Variants of a minibinder against a cupin domain protein

The target was a cupin type-2 domain-containing protein from leotiomyceta.

Target sequence: MQEPVYNPECPMAKTTTAYQYKLVNCPGKTIVGMLVEYPPNGATPPHRHGGASVSAYVIHGSVLNKMNNDPMRVVEQGGSWYEAPGCHHRISANASQTEPAAFFVTFVIDSETLEREGPSVLLQYDEEYKDVVARKMRG

Starting binder sequence: GFTLSEKEREFLEDLARRAFGGDNPEARKYAQEALDIAQASQEDGSGDGDEFDRVFIKLAFYFQQ

Modelled complex:
């Protein structure tokens, strides 16, 4: 399967923070749960996750996932993946141009990082795409 | 410089009202910064659009849709 290049015309994901907790058995760490919903053809620009460990579970549909220099994979409903701290999430997209997709992600991140940088640290878009993201968010 | 459409400015102002009416000091900081940069751009073109984009993204994440 060919690996797509991010297309700025693709719709953005809708993200919803479901919870945020400081972890009692991992002092200094916070877990954040987030629902990610892609419309058909939806995609997120390449990004990093602020040093978080990330796990994901596909609720509905199918998503494209490329981490670092690993080959891209299609992850179907019920599938999952892990992103180690420092991961460059190069492709995150709906695999379908006709059906929606959704996955649930958890982030485990330094509490100080999250408090200092705010929730945007969980999706640190590559610099060349920040203007595209800002335009999509504001209108 | 950069420009905001009327709808974009209304959205920024709504986020700022929610930040100023809330209890999160970081959201308030980013709201004030975004408003200041937008005002500078409107007044004399001095506002930096790249800086605005970075600050706006930070602000928007406090009020996820």
């Amino acid at each position: 399967m060919q690996e797509p290049v991010y297309n700025p015309e693709c719709p953005m994901a809708k993200t919803t923070t479901a919870y945020q907790y400081k972890l009692v058995n991992c002092p200094g760490k916070t877990i954040v749960g987030m629902l990610v919903e892609y419309p058909p053809n939806g995609a997120t620009p390449p990004h990093r996750h602020g040093g978080a460990s990330v796990s994901a579970y596909v609720i509905h549909g199918s998503v494209l996932n490329k981490m670092n220099n690993d080959p891209m994979r299609v992850v179907e409903q019920g599938g999952s993946w892990y992103e180690a701290p420092g991961c460059h999430h190069r492709i995150s997209a709906n695999a379908s141009q006709t059906e929606p997709a959704a996955f649930f992600v958890t982030f485990v991140i330094d509490s100080e990082t999250l408090e200092r940088e705010g929730p945007s640290v969980l999706l640190q878009y590559d610099e060349e795409y920040k203007d595209v993201v800002a335009r999509k968010m504001r209108g | 410089g950069f420009t905001l459409s009327e709808k974009e400015r209304e959205f920024l102002e709504d986020l700022a009202r929610r930040a100023f009416g809330g209890d999160n000091p970081e959201a308030r900081k980013y709201a004030q910064e975004a408003l200041d940069i937008a005002q500078a751009s409107q007044e004399d073109g001095s506002g930096d659009g790249d800086e605005f984009d970075r600050v706006f993204i930070k602000l928007a994440f406090y009020f996820q849709q």

All structures and changes in binding described here were computed, not measured.

1. The first candidate carried E8->P in helix 1 of the starting binder, which had no reliable placement on the target and so no assignable contacts. Predicted binding was weaker. The placement stayed uncertain, but proline lacks a backbone NH and may have disturbed the helix.

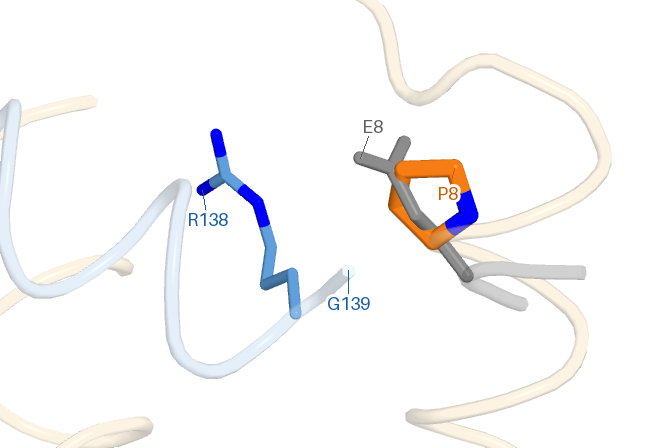
Binder mutation E8->P near target R138 and G139, with the old side chain gray, the new one orange and target residues blue. Each close-up shows one of several predicted models, with close polar atoms joined by dashes; some don't hold up in repeat predictions, and the text doesn't count them.

2. G49->E + D53->N changed helix 3 of the starting binder, again with no known contacts to go on. Predicted affinity was far higher, and this candidate became the parent. In a now well-defined complex, binder E49 formed salt bridges with target R135 and R138, while binder N53 hydrogen-bonded to target D131 and R138 and rested against A134. Adding an acid near the arginines and removing one near the aspartate plausibly improved the charge match.

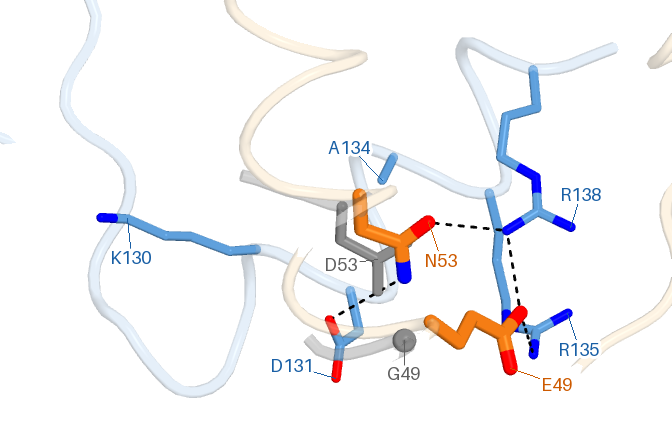
G49->E + D53->N beside target D131, A134, R135 and R138.

3. N53->L + I57->V replaced that hydrogen-bonding asparagine and shortened binder I57, which lay against target K130, V133, A134 and M137. The candidate was predicted to bind far more weakly. No dependable complex emerged. Leucine cannot make the amide's hydrogen bonds and valine fills less space, so either could have been responsible.

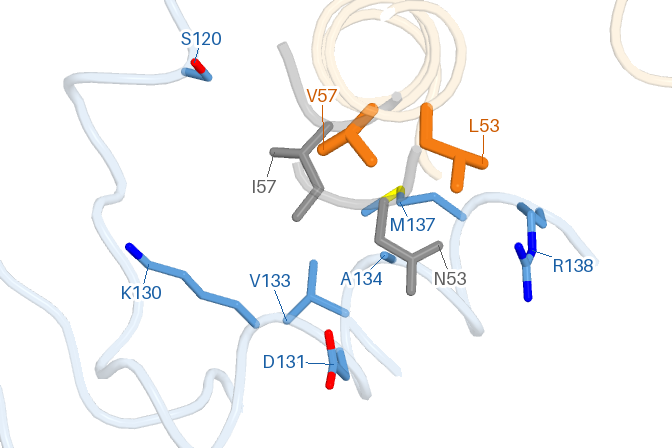
N53->L + I57->V with target K130, D131, V133, A134, M137 and R138.

4. In K7->L + E8->D + F61->H, the old binder residues had different roles: K7 grazed target G139, E8 packed and formed a salt bridge with target R138, and F61 nestled among target P119, S120, L123, Y125 and M137. Predicted affinity was much lower, and the binder's position became unclear. A polar histidine in that largely hydrophobic patch was a plausible cause, though it was not isolated.

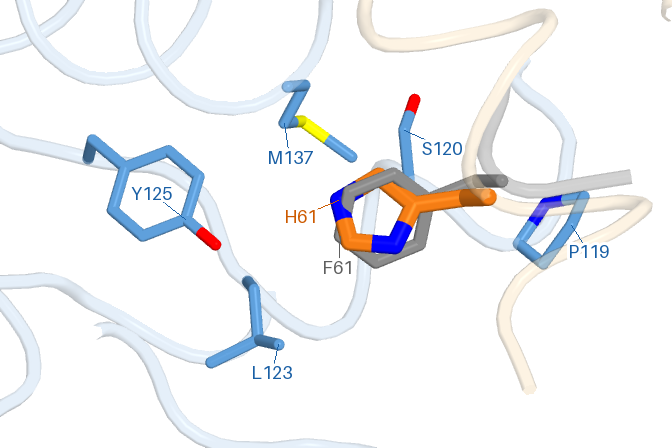
F61->H among target P119, S120, L123, Y125 and M137.

5. N53->D restored the starting residue where the parent's amide hydrogen-bonded to target D131 and R138. This was predicted to weaken binding greatly, leaving no trustworthy placement even with binder E49 present. The two side chains are nearly the same size, which pointed to repulsion from target D131 and the loss of a hydrogen bond donor.

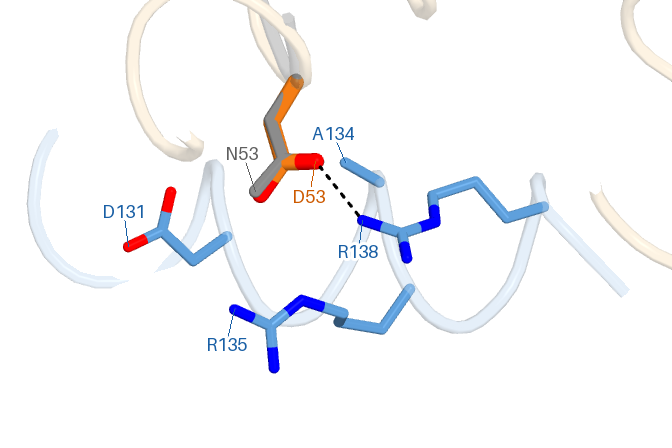
N53->D next to target D131, A134, R135 and R138.

6. R54->L replaced a binder arginine that formed salt bridges with target E127 and D131 and leaned on K130. Predicted affinity was lower. Leucine still touched target K130, but the salt bridges vanished, as did binder I57's contact with that lysine. Packing alone apparently could not make up for the charge.

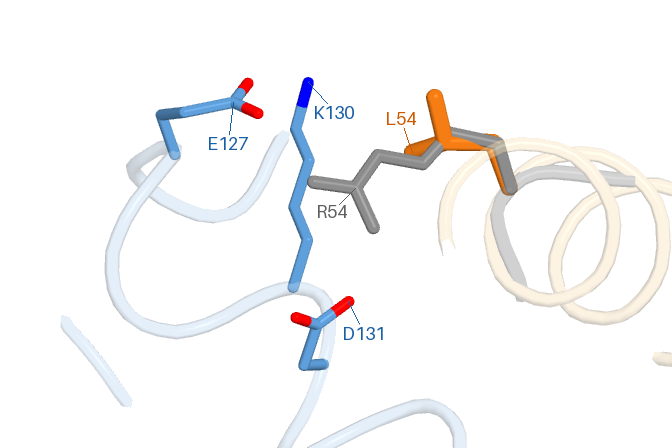
R54->L facing target E127, K130 and D131.

7. K58->I + F61->L altered a binder lysine that only brushed target S120 and the ring seated in the hydrophobic patch. Predicted binding was far weaker, with no clear docking arrangement. Leucine is hydrophobic too, so the patch may need the ring's size and shape, although the mutation at 58 could also have contributed.

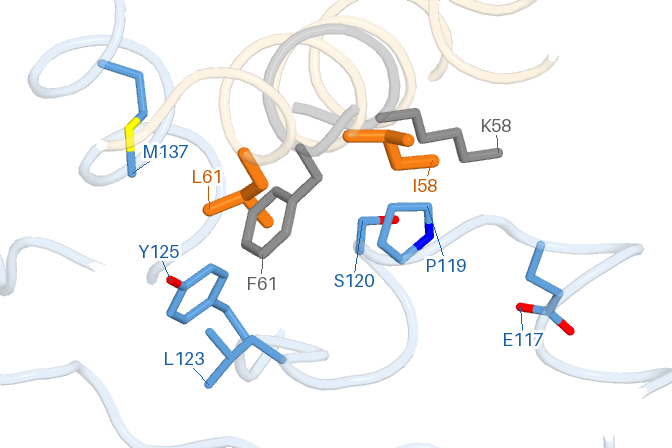
K58->I + F61->L near target P119, S120, L123, Y125 and M137.

8. L4->Y + K58->Y + Q64->Y introduced three tyrosines. Binder L4, in a loop, and K58 had made marginal contact with target R138 and S120 respectively, while binder Q64, in the terminal loop, had hydrogen-bonded to target T15. The combination was predicted to bind much more weakly. It could not be placed reliably, so crowding by the rings or loss of the hydrogen bond remained guesses.

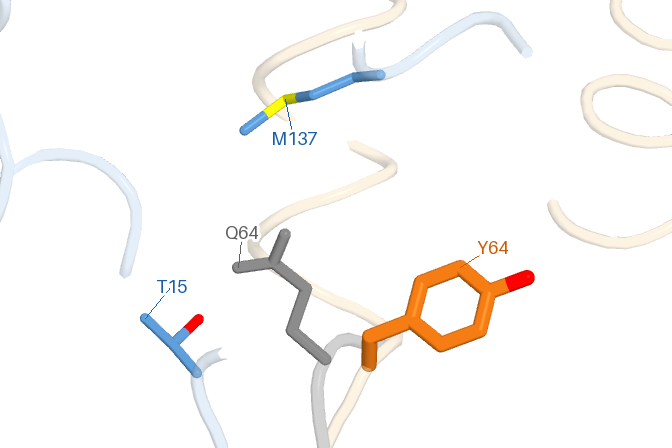
Q64->Y overlaid on the parent's pose, with target T15 and M137.

9. E8->I changed only the helix 1 glutamate that lay along target R138 and paired with its charge. Predicted affinity fell sharply, and the model no longer settled on a complex. Loss of the salt bridge was the likely reason, perhaps compounded by a branched side chain fitting poorly there.

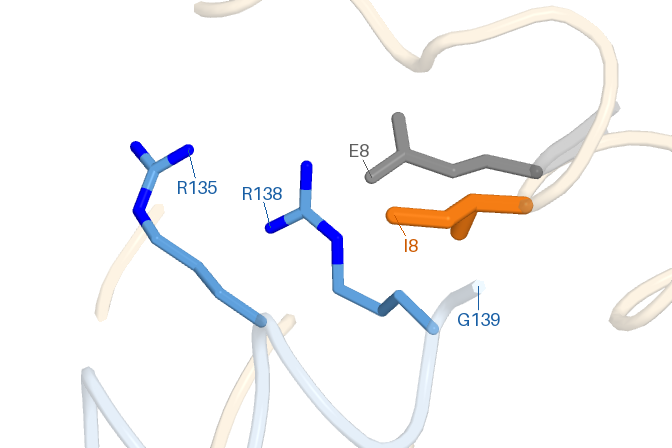
E8->I overlaid on the parent's pose, near target R135, R138 and G139.

10. D50->R reversed the charge of a helix 3 aspartate that sat close to the similarly negative target D131. The candidate was predicted to bind far more tightly and became the parent. Binder R50 made salt bridges with target E127 and D131, so a single mutation had apparently turned repulsion into attraction.

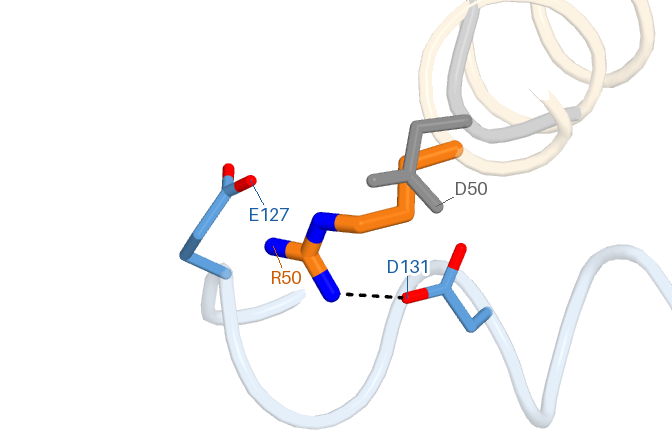
D50->R opposite target E127 and D131.

11. F56->L + F61->I + Q65->F involved binder F56, which rested on target M137 and R138, F61 in the hydrophobic patch, and Q65, which skimmed target T15, T16 and T17. The modelled interface deteriorated severely. Binder L56 kept only target R138, I61 kept only target P119 and S120, and Q64 lost its hydrogen bond. New packing by binder F65, F11 and K58, on target T15, M137 and S120 respectively, seemingly did not offset these losses.

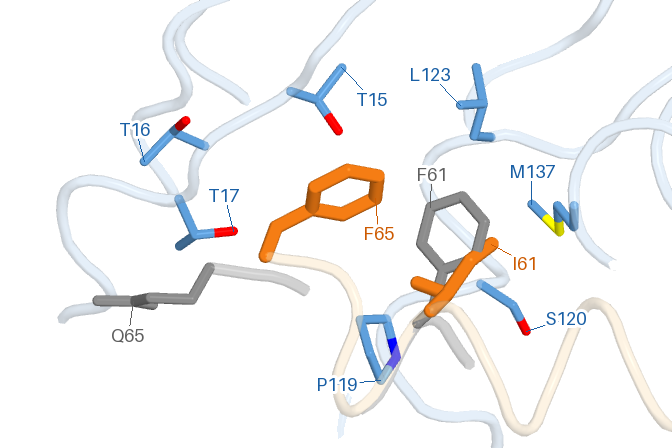
F61->I + Q65->F with target T15, P119, S120, L123 and M137.

12. F52->I + F61->V removed the helix 3 rings that lay on target R138 and in the hydrophobic patch, respectively. Predicted binding was much weaker, and the binder had no convincing placement. Smaller, branched side chains probably covered these surfaces poorly, but their separate effects were unknown.

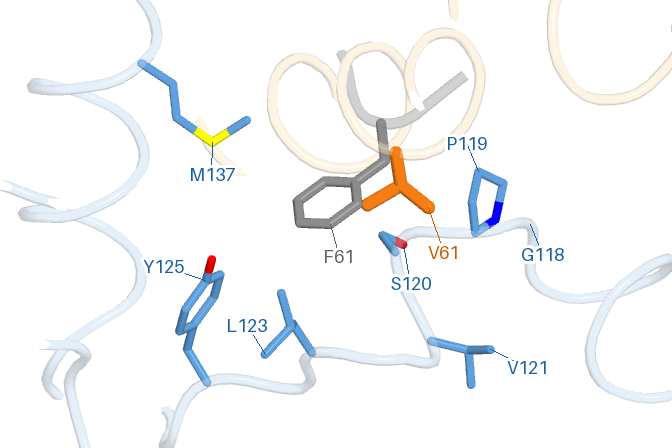
F61->V overlaid on the parent's pose, among target P119, S120, L123, Y125 and M137.

13. Y62->L replaced a ring near the end of helix 3 that covered target G118 and P119. The mutation was predicted to weaken binding. Leucine reached only target P119, suggesting that a flat aromatic face suited this glycine-proline surface better.

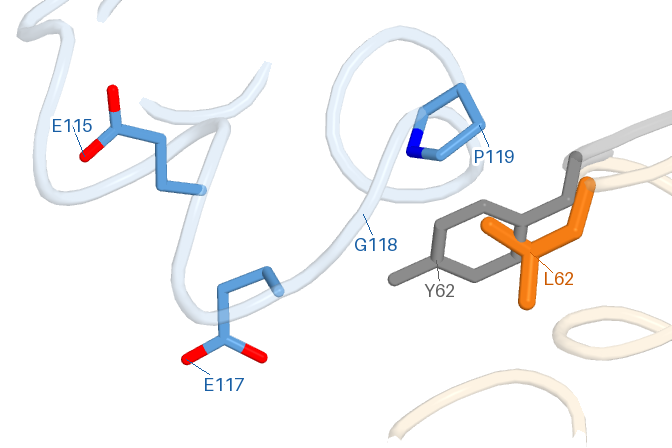
Y62->L beside target E117, G118 and P119.

14. Y62->F took just the hydroxyl off that same ring over target G118 and P119. Predicted affinity was essentially unchanged, and the parent was retained. Phenylalanine preserved the packing, so the hydroxyl appeared to add little.

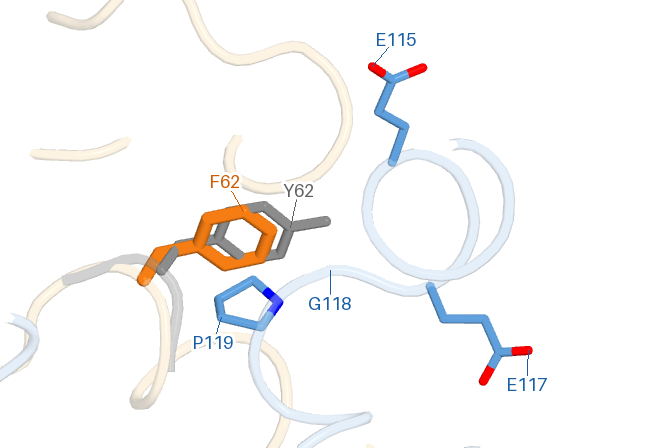
Y62->F beside target E117, G118 and P119.

15. E8->D + R54->N shortened the binder's acid at target R138 and replaced its arginine at target E127, K130 and D131. Predicted affinity was far lower. Binder D8 kept its salt bridge, but N54 made only a hydrogen bond to target E127. Elsewhere, binder E49 lost its salt bridge to target R138, F52 its packing there, and F56 its contact with target M137, while binder F56, I57 and A60 gained other packing. The missing positive charge and this rearrangement may both have mattered.

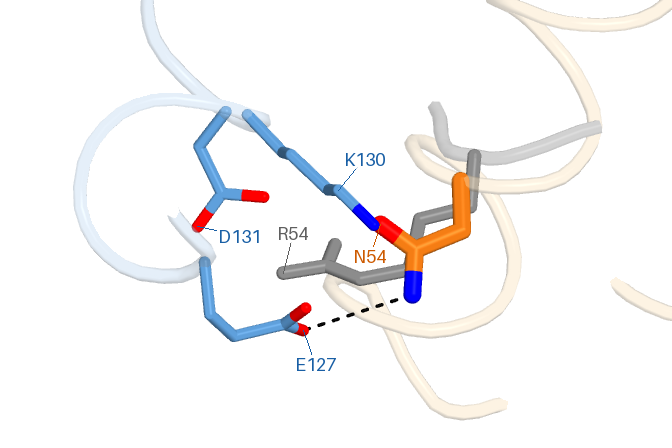
R54->N facing target E127, K130 and D131.

16. F11->V + E26->L + Y62->F changed a residue in each helix. Binder F11 had rested on target R138, E26 had scarcely reached target E115 and R116, and Y62 had covered target G118 and P119. Predicted binding was stronger, making this the parent. Binder V11 still touched target R138, L26 packed against target E117, and F62 retained target P119. Since Y62->F alone had been neutral, the gain probably involved one or both of the other mutations, perhaps through the new leucine contact.

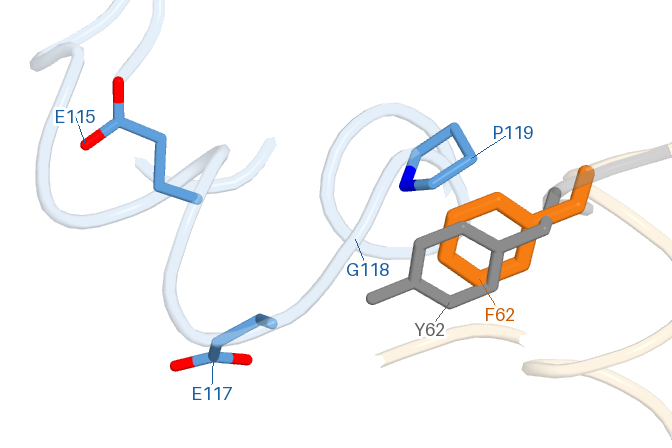
Y62->F with target E115, E117, G118 and P119.

17. E49->A + F56->R replaced the binder glutamate paired with target R135 and R138 and the ring lying on target M137 and R138. The pair was predicted to weaken binding drastically, and no reliable complex was found. Removing an acid while adding a positive charge beside the target's arginines probably spoiled the charge match, and lost ring packing may have added to the cost.

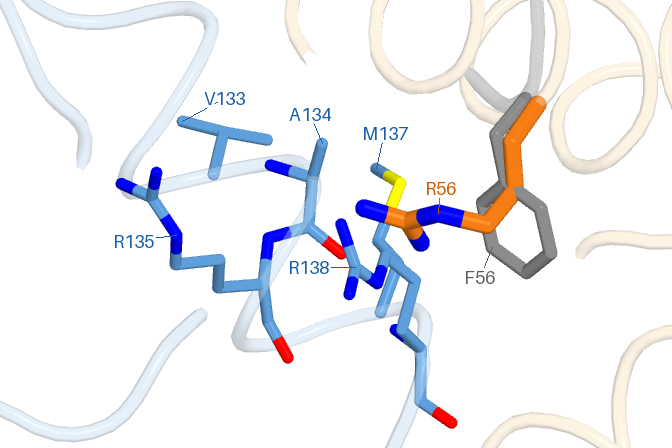
F56->R overlaid on the parent's pose, near target A134, R135, M137 and R138.

18. N53->S shortened the binder residue that hydrogen-bonded to target D131 and R138 and touched A134. The modelled interface deteriorated. Serine still bonded to target D131 and packed against it and K130, but no longer reached R138 or A134. Despite some new contacts elsewhere, binder R54 lost its contacts with target K130 and D131, and binder E49 came close to the negative target D131. Serine was probably too short to span the site as asparagine had.

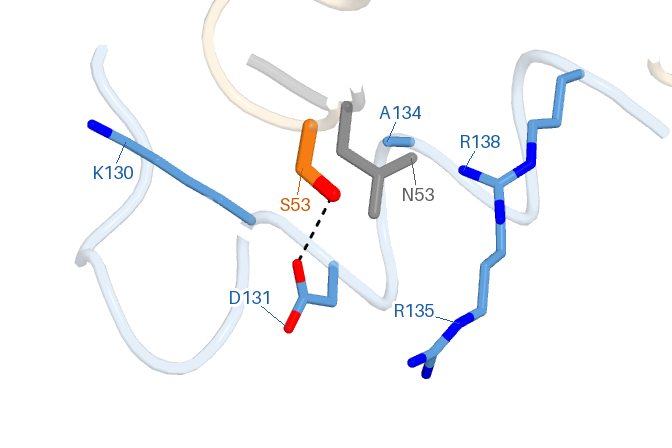
N53->S among target K130, D131, A134, R135 and R138.

The best design overall was candidate 16, carrying F11->V + E26->L + G49->E + D50->R + D53->N + Y62->F. It had a well-defined modelled interface and was predicted to bind far more tightly than the starting binder.

Final binder sequence: GFTLSEKEREVLEDLARRAFGGDNPLARKYAQEALDIAQASQEDGSGDEREFNRVFIKLAFFFQQ

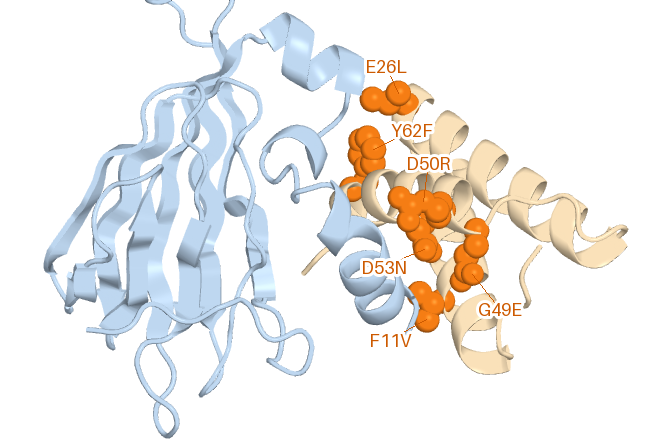
The final complex, with the target pale blue, the binder pale orange and side chains that differ from the start as orange spheres.

The predictions favor a binder whose helix 3 complements the charges along the target helix from E127 to R138. That means arginines at binder 50 and 54 facing target E127 and D131, and glutamate at binder 49 facing target R135 and R138, supported by binder E8 from helix 1. Between these regions, binder 53 is best as asparagine, a neutral residue that can hydrogen-bond to both target D131 and R138.

For packing, they favor keeping binder F52 and F56 against target R138, I57 against target V133, A134 and M137, and F61 in the patch around target L123 and Y125, although these were only mutated alongside other positions. Binder 62 suits either tyrosine or phenylalanine over target P119. The changes to avoid are acids at binder 50 or 53, loss of the charge at 8 or 54, proline in helix 1, and smaller or polar replacements for the helix 3 rings.